The target is a gamma-butyrobetaine hydroxylase-like N-terminal domain-containing protein from Acuticoccus.

Target sequence: MQPIPWPTRLTVNRDHSVLTVDYDDGTRHAVSAELLRVMTPSAERTGHGARQVIGGKRGVTIRSIDPVGRYAVRIGFDDGHDTGLYTFETLHNLGTSPDELFAAYEAELAKVALSRDRPGIAPAPS

Starting nanobody, numbered sequentially along the chain: DVQLVESGGGLVQPGGSLRLSCAASGFTSDDYTLGWFRQAPGKEREFIGAIDVDSGLKFYAVSVKGRFTISRDNSKNTLYLQMNSLRPEDTAVYYCAAASGGALFYDESFDYWGQGTLVTVSS

Folding the sequences together gives this model.
């Protein structure tokens, strides 16, 4: 099985709303700052035993991207969140089907009475 | 053609400060990244930090974050590296580099390189 392609370039657009990742196989993924933020691999979302759904992140922007080793970046956001460590594998997974992931996220928001505009954190619905 | 010229290297005592400059020319758009690398004797080149010219977003290696600051003078297209709290381990040749578009943190991602400027941190 061939490993995931190696990222060759990370780019953030002028308003800091989209991360673009280019890969050595010619693939280009675009992942919104909102999707990165609400899919954070940090404990805020991945919590012990009860995955969390995070609302109120429409319009969030990327504030920083810092390399960690050779296989990951730490991404900071303008809402102050900076504890997410995104492996290159995680970035690739987010970029593969971002619209499907975002649609599923919106459905979860509705079930927990949150929205992209309504801040809060709630356990993911079953 | 793209040209990058570093200056400002020299001898400095531990705990001291130094500012490096990189004059950049020959770019036809703002769609590029300017960065700093360093290479100590016997070691691989190490990413220090970069700025995406278009977005203004800055990146820093963990080893220098908080001590080094990248800035750019848009009017002169000059990249600066302000180095504070210098340590003997910061002794290296410092290189300015550029890549079309954004860049990853590896020297393979950068297409253009300056000649380097030597920084020596020693008592």
């Amino acid at each position: 099985m061939q490993p995931i392609p190696w990222p060759t370039r990370l780019t953030v657009n002028r308003d800091h709303s989209v991360l673009t990742v280019d890969y050595d196989d010619g693939t280009r993924h675009a992942v919104s700052a909102e999707l990165l933020r609400v899919m954070t691999p940090s404990a805020e979302r991945t919590g012990h035993g009860a995955r969390q759904v995070i609302g109120g992140k429409r319009g969030v922007t990327i504030r920083s991207i810092d390399p960690v080793g050779r296989y990951a970046v730490r991404i900071g956001f303008d809402d102050g969140h900076d504890t997410g460590l995104y492996t290159f594998e995680t970035l690739h997974n987010l970029g593969t089907s971002p619209d499907e992931l975002f649609a599923a996220y919106e459905a979860e928001l509705a079930k927990v009475a949150l929205s992209r505009d309504r801040p809060g954190i709630a356990p993911a619905p079953s | 053609d793209v040209q990058l010229v570093e200056s400002g290297g020299g001898l400095v005592q531990p705990g001291g400060s130094l500012r490096l400059s990189c004059a950049a020319s020959g770019f036809t758009s703002d769609d590029y990244t300017l960065g700093w690398f360093r290479q100590a004797p016997g070691k691989e080149r190490e990413f220090i930090g970069a700025i995406d010219v278009d977005s203004g977003l800055k990146f820093y290696a963990v080893s220098v974050k908080g001590r080094f600051t990248i800035s750019r003078d848009n009017s002169k297209n000059t990249l600066y590296l302000q180095m504070n709290s210098l340590r003997p381990e910061d002794t290296a040749v410092y290189y300015c580099a550029a890549a079309s578009g954004g860049a990853l943190f590896y020297d393979e991602s950068f297409d253009y390189w300056g000649q380097g400027t030597l920084v020596t941190v020693s008592s």

All structures and binding outcomes here are computed predictions, not measurements.

Q: The binder's Phe105, in CDR3, rests against target Pro67 and Val73. What does Phe105Pro do to binding?

A: Predicted binding is reduced. The variant finds no reliable placement on the target, probably because proline removes the aromatic surface and constrains the loop.

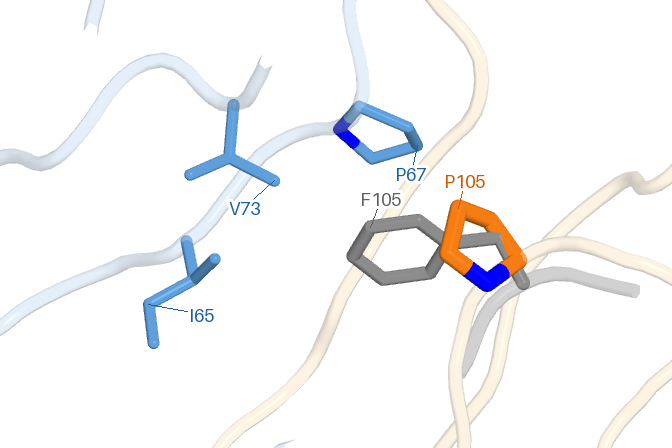
Phe105Pro beside target Ile65, Pro67 and Val73, with the old side chain gray, the new one orange and target residues blue. Dashes in these pictures mark polar contacts in a single prediction; the text goes by what most predictions agree on, which may be fewer bonds.

Q: Ser55, in CDR2, shares a backbone hydrogen bond with target His16. Is the Ser55His variant predicted to bind more strongly?

A: No, it appears to bind more weakly. The modelled complex is uncertain, but an imidazole ring may be too bulky for this turn.

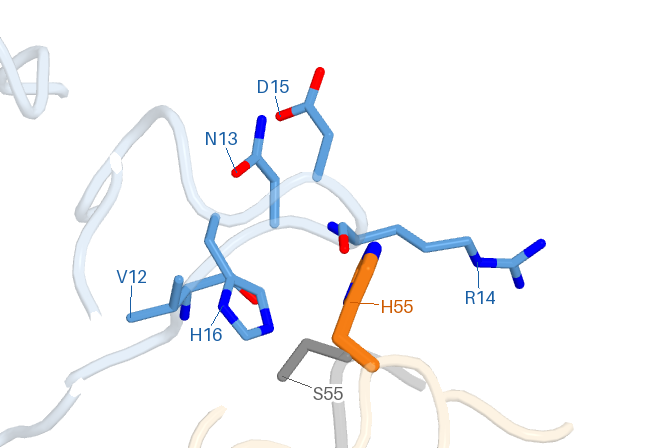
Ser55His, overlaid on the reference pose, with target residues Val12 to His16.

Q: Asp54, in CDR2, forms a salt bridge with target Arg14. Is Asp54Gly an improvement?

A: No, predicted binding is about the same. Glycine only grazes Arg14, which suggests that the salt bridge contributes little overall.

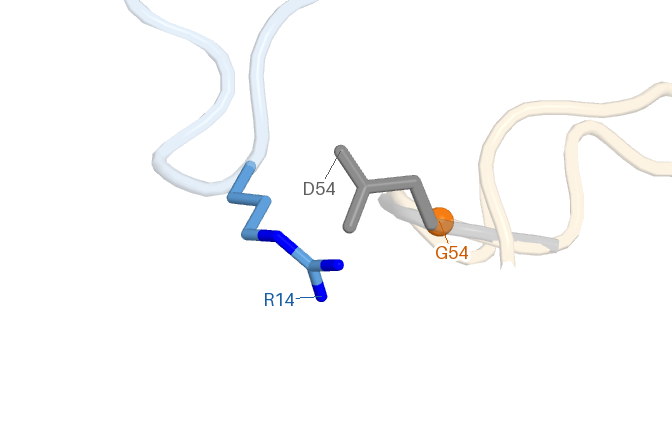
Asp54Gly beside target Arg14.

Q: Gly101, in CDR3, just brushes target Arg9. What follows from Gly101His?

A: Computed binding falls, and no dependable pose emerges. The loop may need glycine's small size or backbone freedom.

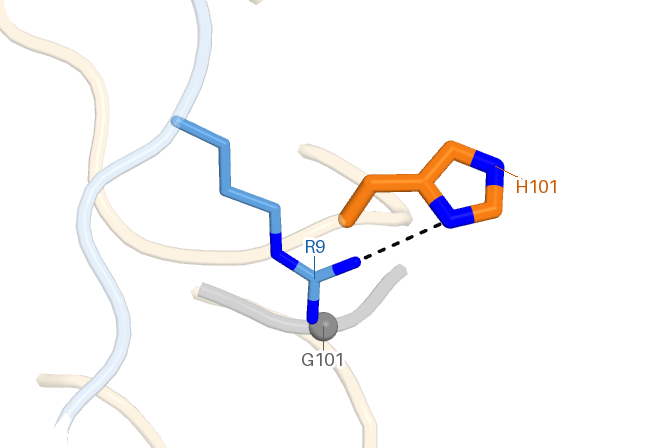
Gly101His beside target Arg9.

Q: Asp52, in CDR2, makes marginal contact with target Thr11 and Val12. Should we expect Asp52Asn to bind more strongly?

A: No, the prediction is comparable. Asparagine holds no lasting target contact, so removing the charge without adding reach seems to achieve little.

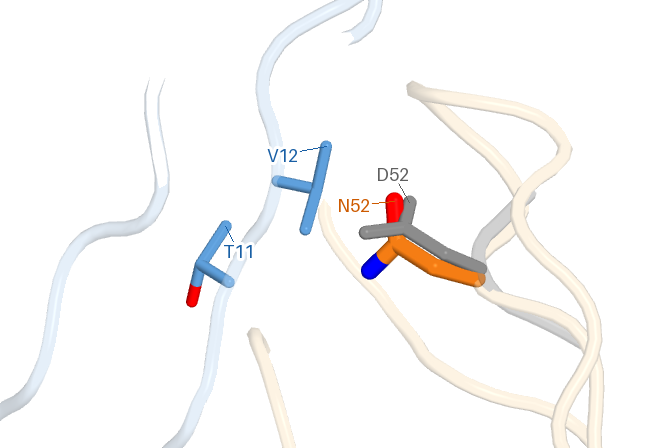
Asp52Asn with target Thr11 and Val12.

Q: Ala99, in CDR3, scarcely reaches target Arg9. Does Ala99Leu improve binding?

A: No, it is a predicted regression. The binder's placement becomes uncertain, perhaps because leucine crowds the base of the loop.

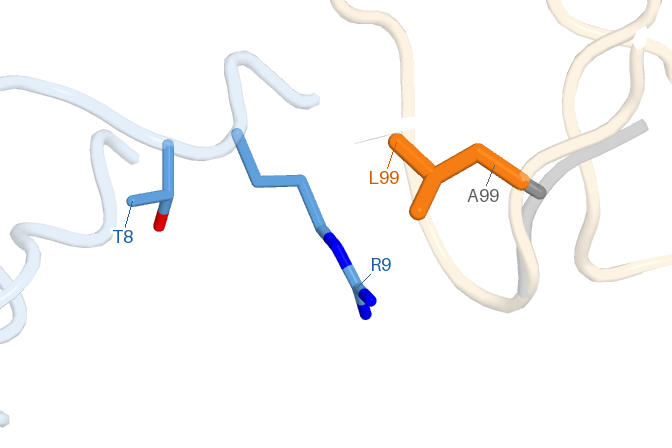
Ala99Leu with target Thr8 and Arg9.

Q: Gly102, in CDR3, hydrogen-bonds through its backbone to target Arg9 and Thr11. How does Gly102Gln affect binding?

A: Predicted binding drops, with no convincing complex. A backbone lying this close to a target strand probably leaves little room for a side chain.

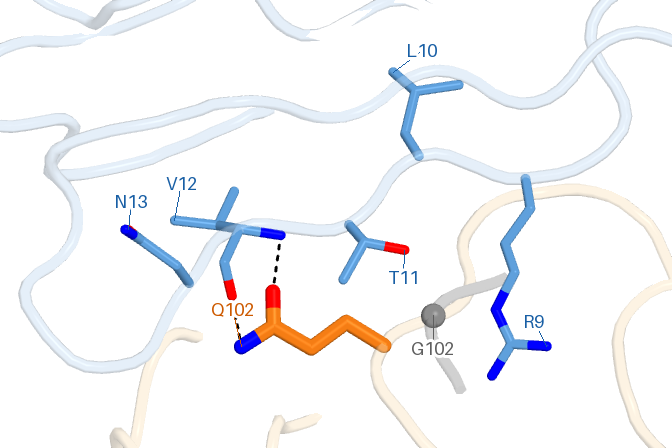
Gly102Gln along target residues Arg9 to Asn13.

Q: The reference is still the starting nanobody, with its Asp54 paired to target Arg14. Is Asp54Leu predicted to bind more strongly?

A: Yes, it appears to, and this variant becomes the reference. Leu54 gives up the salt bridge and only brushes target Arg9. Elsewhere, binder Asp31 and Asp52 gain salt bridges to Arg9, and binder Glu108 gains one to target Arg70. The binder loses the backbone hydrogen bonds from Ser55 to target His16 and from Ser100 to Arg9, along with Leu57's contact with target Arg63.

Since glycine here was neutral, losing the charge is unlikely to be the whole explanation. Leucine may encourage a different seating of the loops, though its own contacts do not explain the gain.

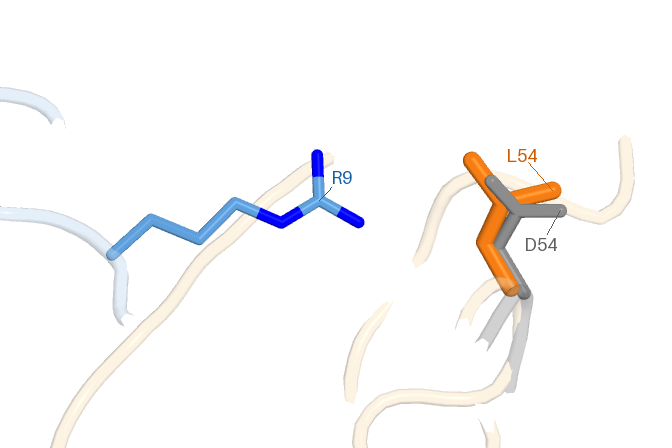
Asp54Leu beside target Arg9, with the earlier binder overlaid on the variant's pose.

Q: In this reference, Ala103 of CDR3 lightly touches target Thr8. Is Ala103Val an improvement?

A: No, it is a large predicted regression, without a reliable pose. Valine branches next to the backbone and may distort the loop, so a light contact need not mean spare room.

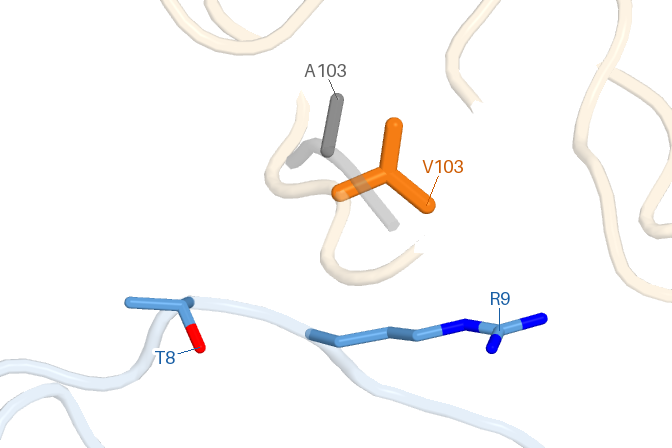
Ala103Val with target Thr8 and Arg9.

Q: Leu104, in CDR3, nestles against target Pro7, Thr8, Arg9 and Leu10. What is the consequence of Leu104Trp?

A: Predicted binding is greatly reduced, and the binder cannot be placed with confidence. The site probably fits leucine too closely to accept an indole ring.

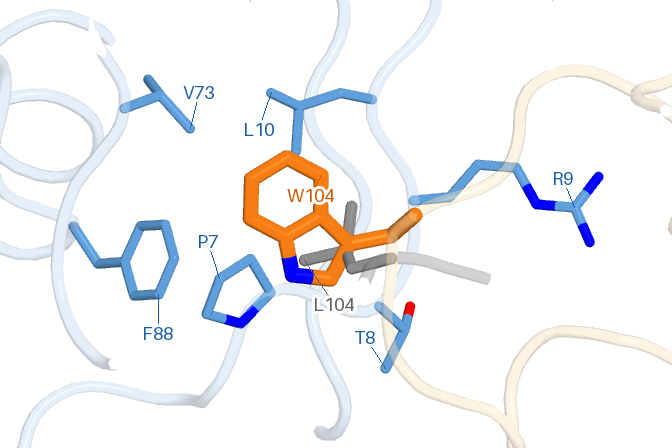
Leu104Trp with target residues Pro7 to Leu10, Val73 and Phe88.

Q: The binder's Asp52 now forms a salt bridge with target Arg9. Is Asp52Gln expected to bind more strongly?

A: Yes, modelled binding is stronger, and the reference now carries Gln52 with Leu54. Glutamine hydrogen-bonds to the backbone of target Leu10 and Val12. Binder Ser55, Leu57 and Ser100 recover the contacts they lost earlier, while the salt bridges from binder Asp31 and Glu108 disappear.

Glutamine is one methylene longer than asparagine, which plausibly lets its amide reach the target strand. The comparison is imperfect, because asparagine was tried before Leu54 was present.

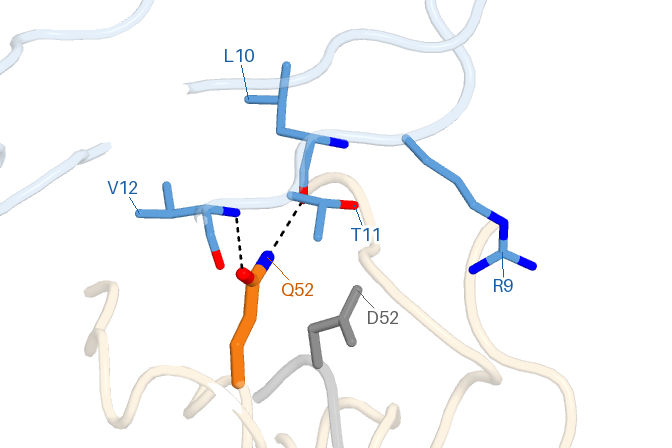
Asp52Gln along target residues Arg9 to Val12.

Q: With the binder's Gln52 bonded to the backbone of target Leu10 and Val12, does Gln52Val improve matters?

A: No, the predicted regression is large, and no trustworthy pose remains. Valine's short, nonpolar side chain cannot make those hydrogen bonds, which supports the idea that both reach and polarity matter.

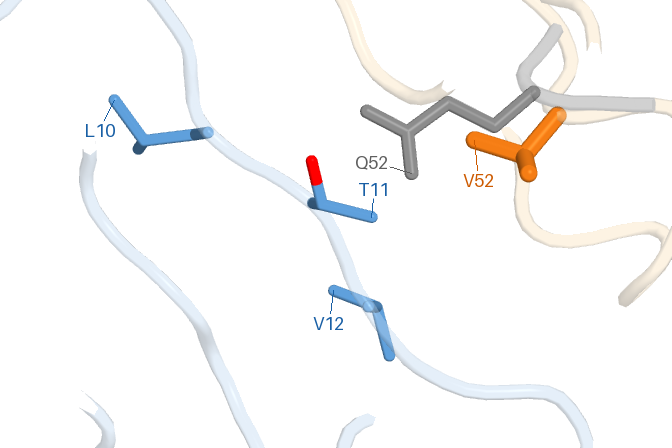
Gln52Val with target Leu10, Thr11 and Val12.

Q: Asp30, in CDR1, makes a salt bridge with target Arg14 in the reference. What does Asp30Gln do to binding?

A: Predicted binding is essentially unaltered, and Asp30 stays. Glutamine keeps no consistent target contact, so once again a salt bridge to Arg14 looks dispensable, perhaps because water competes for the charges.

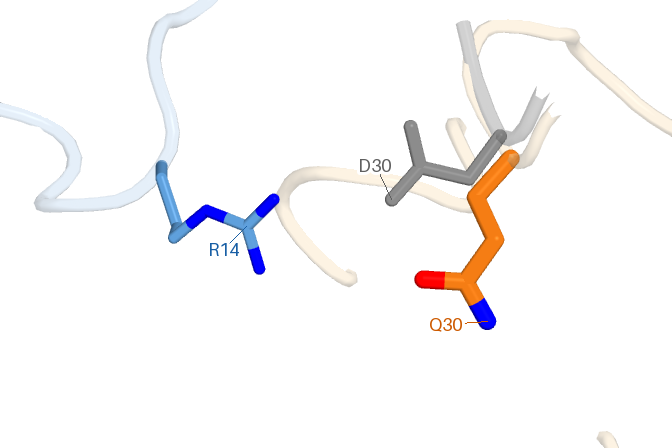
Asp30Gln beside target Arg14.

Q: The binder's Phe105 now lies against target Leu10, Pro67 and Val73. Is Phe105Tyr predicted to bind more strongly?

A: No, it appears weaker. Tyrosine keeps only Pro67, and target Asp66 loses its backbone hydrogen bond with binder Tyr60 and its packing against binder Lys65. The added hydroxyl probably suits this hydrophobic patch poorly. Taken with the proline variant, this points to a preference for a plain aromatic ring.

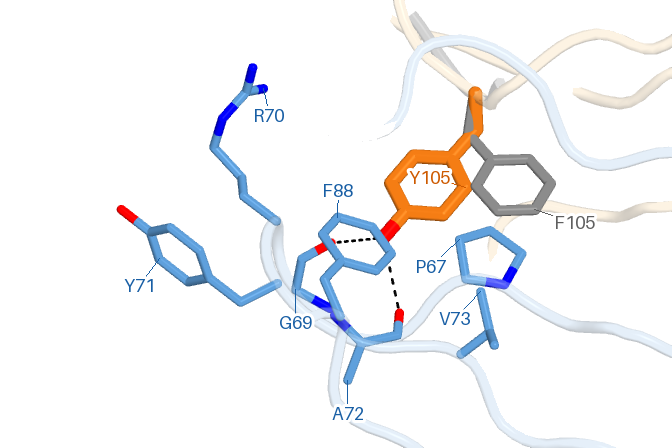
Phe105Tyr among target residues including Pro67, Val73 and Phe88.

Q: Phe59, in CDR2, leans on target Ile65. Does Phe59Ser represent an improvement?

A: Yes, a large predicted improvement, and Ser59 joins Gln52 and Leu54 in the reference. Serine hydrogen-bonds to the backbone of Ile65, and binder Phe105 now packs against that residue. Binder Gly102 trades its bond with target Arg9 for a backbone-to-backbone bond with target Leu10, while binder Leu57 lets go of target Arg63.

The small hydroxyl side chain probably satisfies an exposed backbone group while allowing CDR3 to settle more closely. Even a hydrophobic target residue offers a polar main chain.

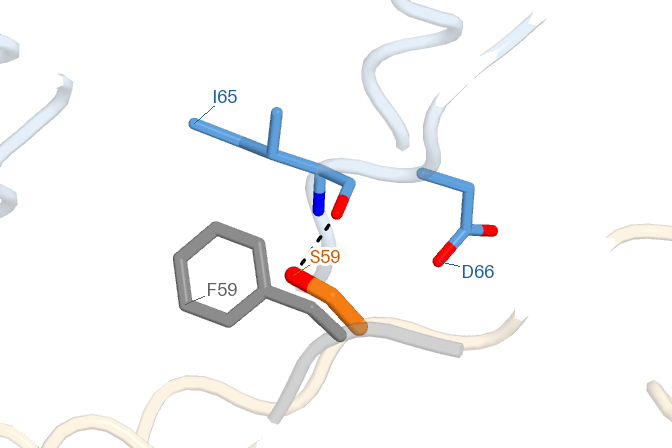
Phe59Ser with target Ile65 and Asp66.

Q: Given that bond from the binder's Ser59 to the backbone of target Ile65, what is the consequence of Ser59Gly?

A: Predicted binding is reduced, so Ser59 stays. Glycine only skims target Ile65 and Asp66. Binder Lys58 gains a backbone-to-backbone bond with Ile65 and binder Leu57 picks up target Ile62, but binder Gly102 loses its bonds to target Leu10 and Thr11. Serine's benefit therefore seems to involve its hydroxyl as well as its small size.

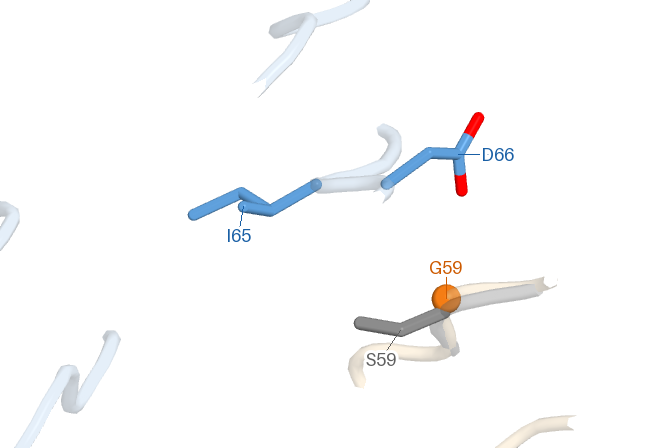
Ser59Gly with target Ile65 and Asp66.

The best design overall carries Asp52Gln, Asp54Leu and Phe59Ser. It is predicted to bind far better than the starting nanobody, with a confidently modelled interface.

Final sequence: DVQLVESGGGLVQPGGSLRLSCAASGFTSDDYTLGWFRQAPGKEREFIGAIQVLSGLKSYAVSVKGRFTISRDNSKNTLYLQMNSLRPEDTAVYYCAAASGGALFYDESFDYWGQGTLVTVSS

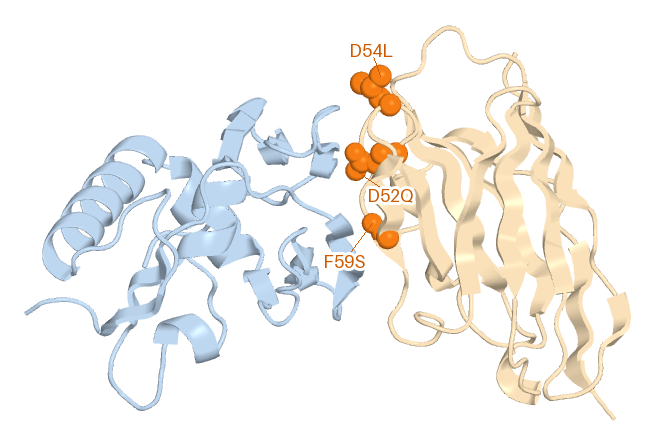
The whole final complex, with the target pale blue, the binder pale orange and side chains that differ from the start as orange spheres.

What, then, does this target want from a binder? The predictions favor hydrogen bonds to the backbone of its strands: a long amide at binder position 52 for target Leu10 and Val12, a small hydroxyl at 59 for target Ile65, and glycine at 102 to lie against target Leu10 and Thr11. They also favor closely fitted hydrophobic groups, with leucine at 104 against target Pro7 to Leu10 and phenylalanine at 105 against target Ile65, Pro67 and Val73. Leucine is preferred at 54, for less clear reasons. Binder Phe47, Leu57, Tyr60, Lys65, Ser100 and Tyr106 also make contact, though no edit tests them.

The predictions argue against enlarging binder Ser55, Ala99, Gly101, Gly102, Ala103 or Leu104, and against valine at 52, glycine at 59, and proline or tyrosine at 105. Salt bridges to target Arg14 appear to count for little beside backbone hydrogen bonds and a close fit.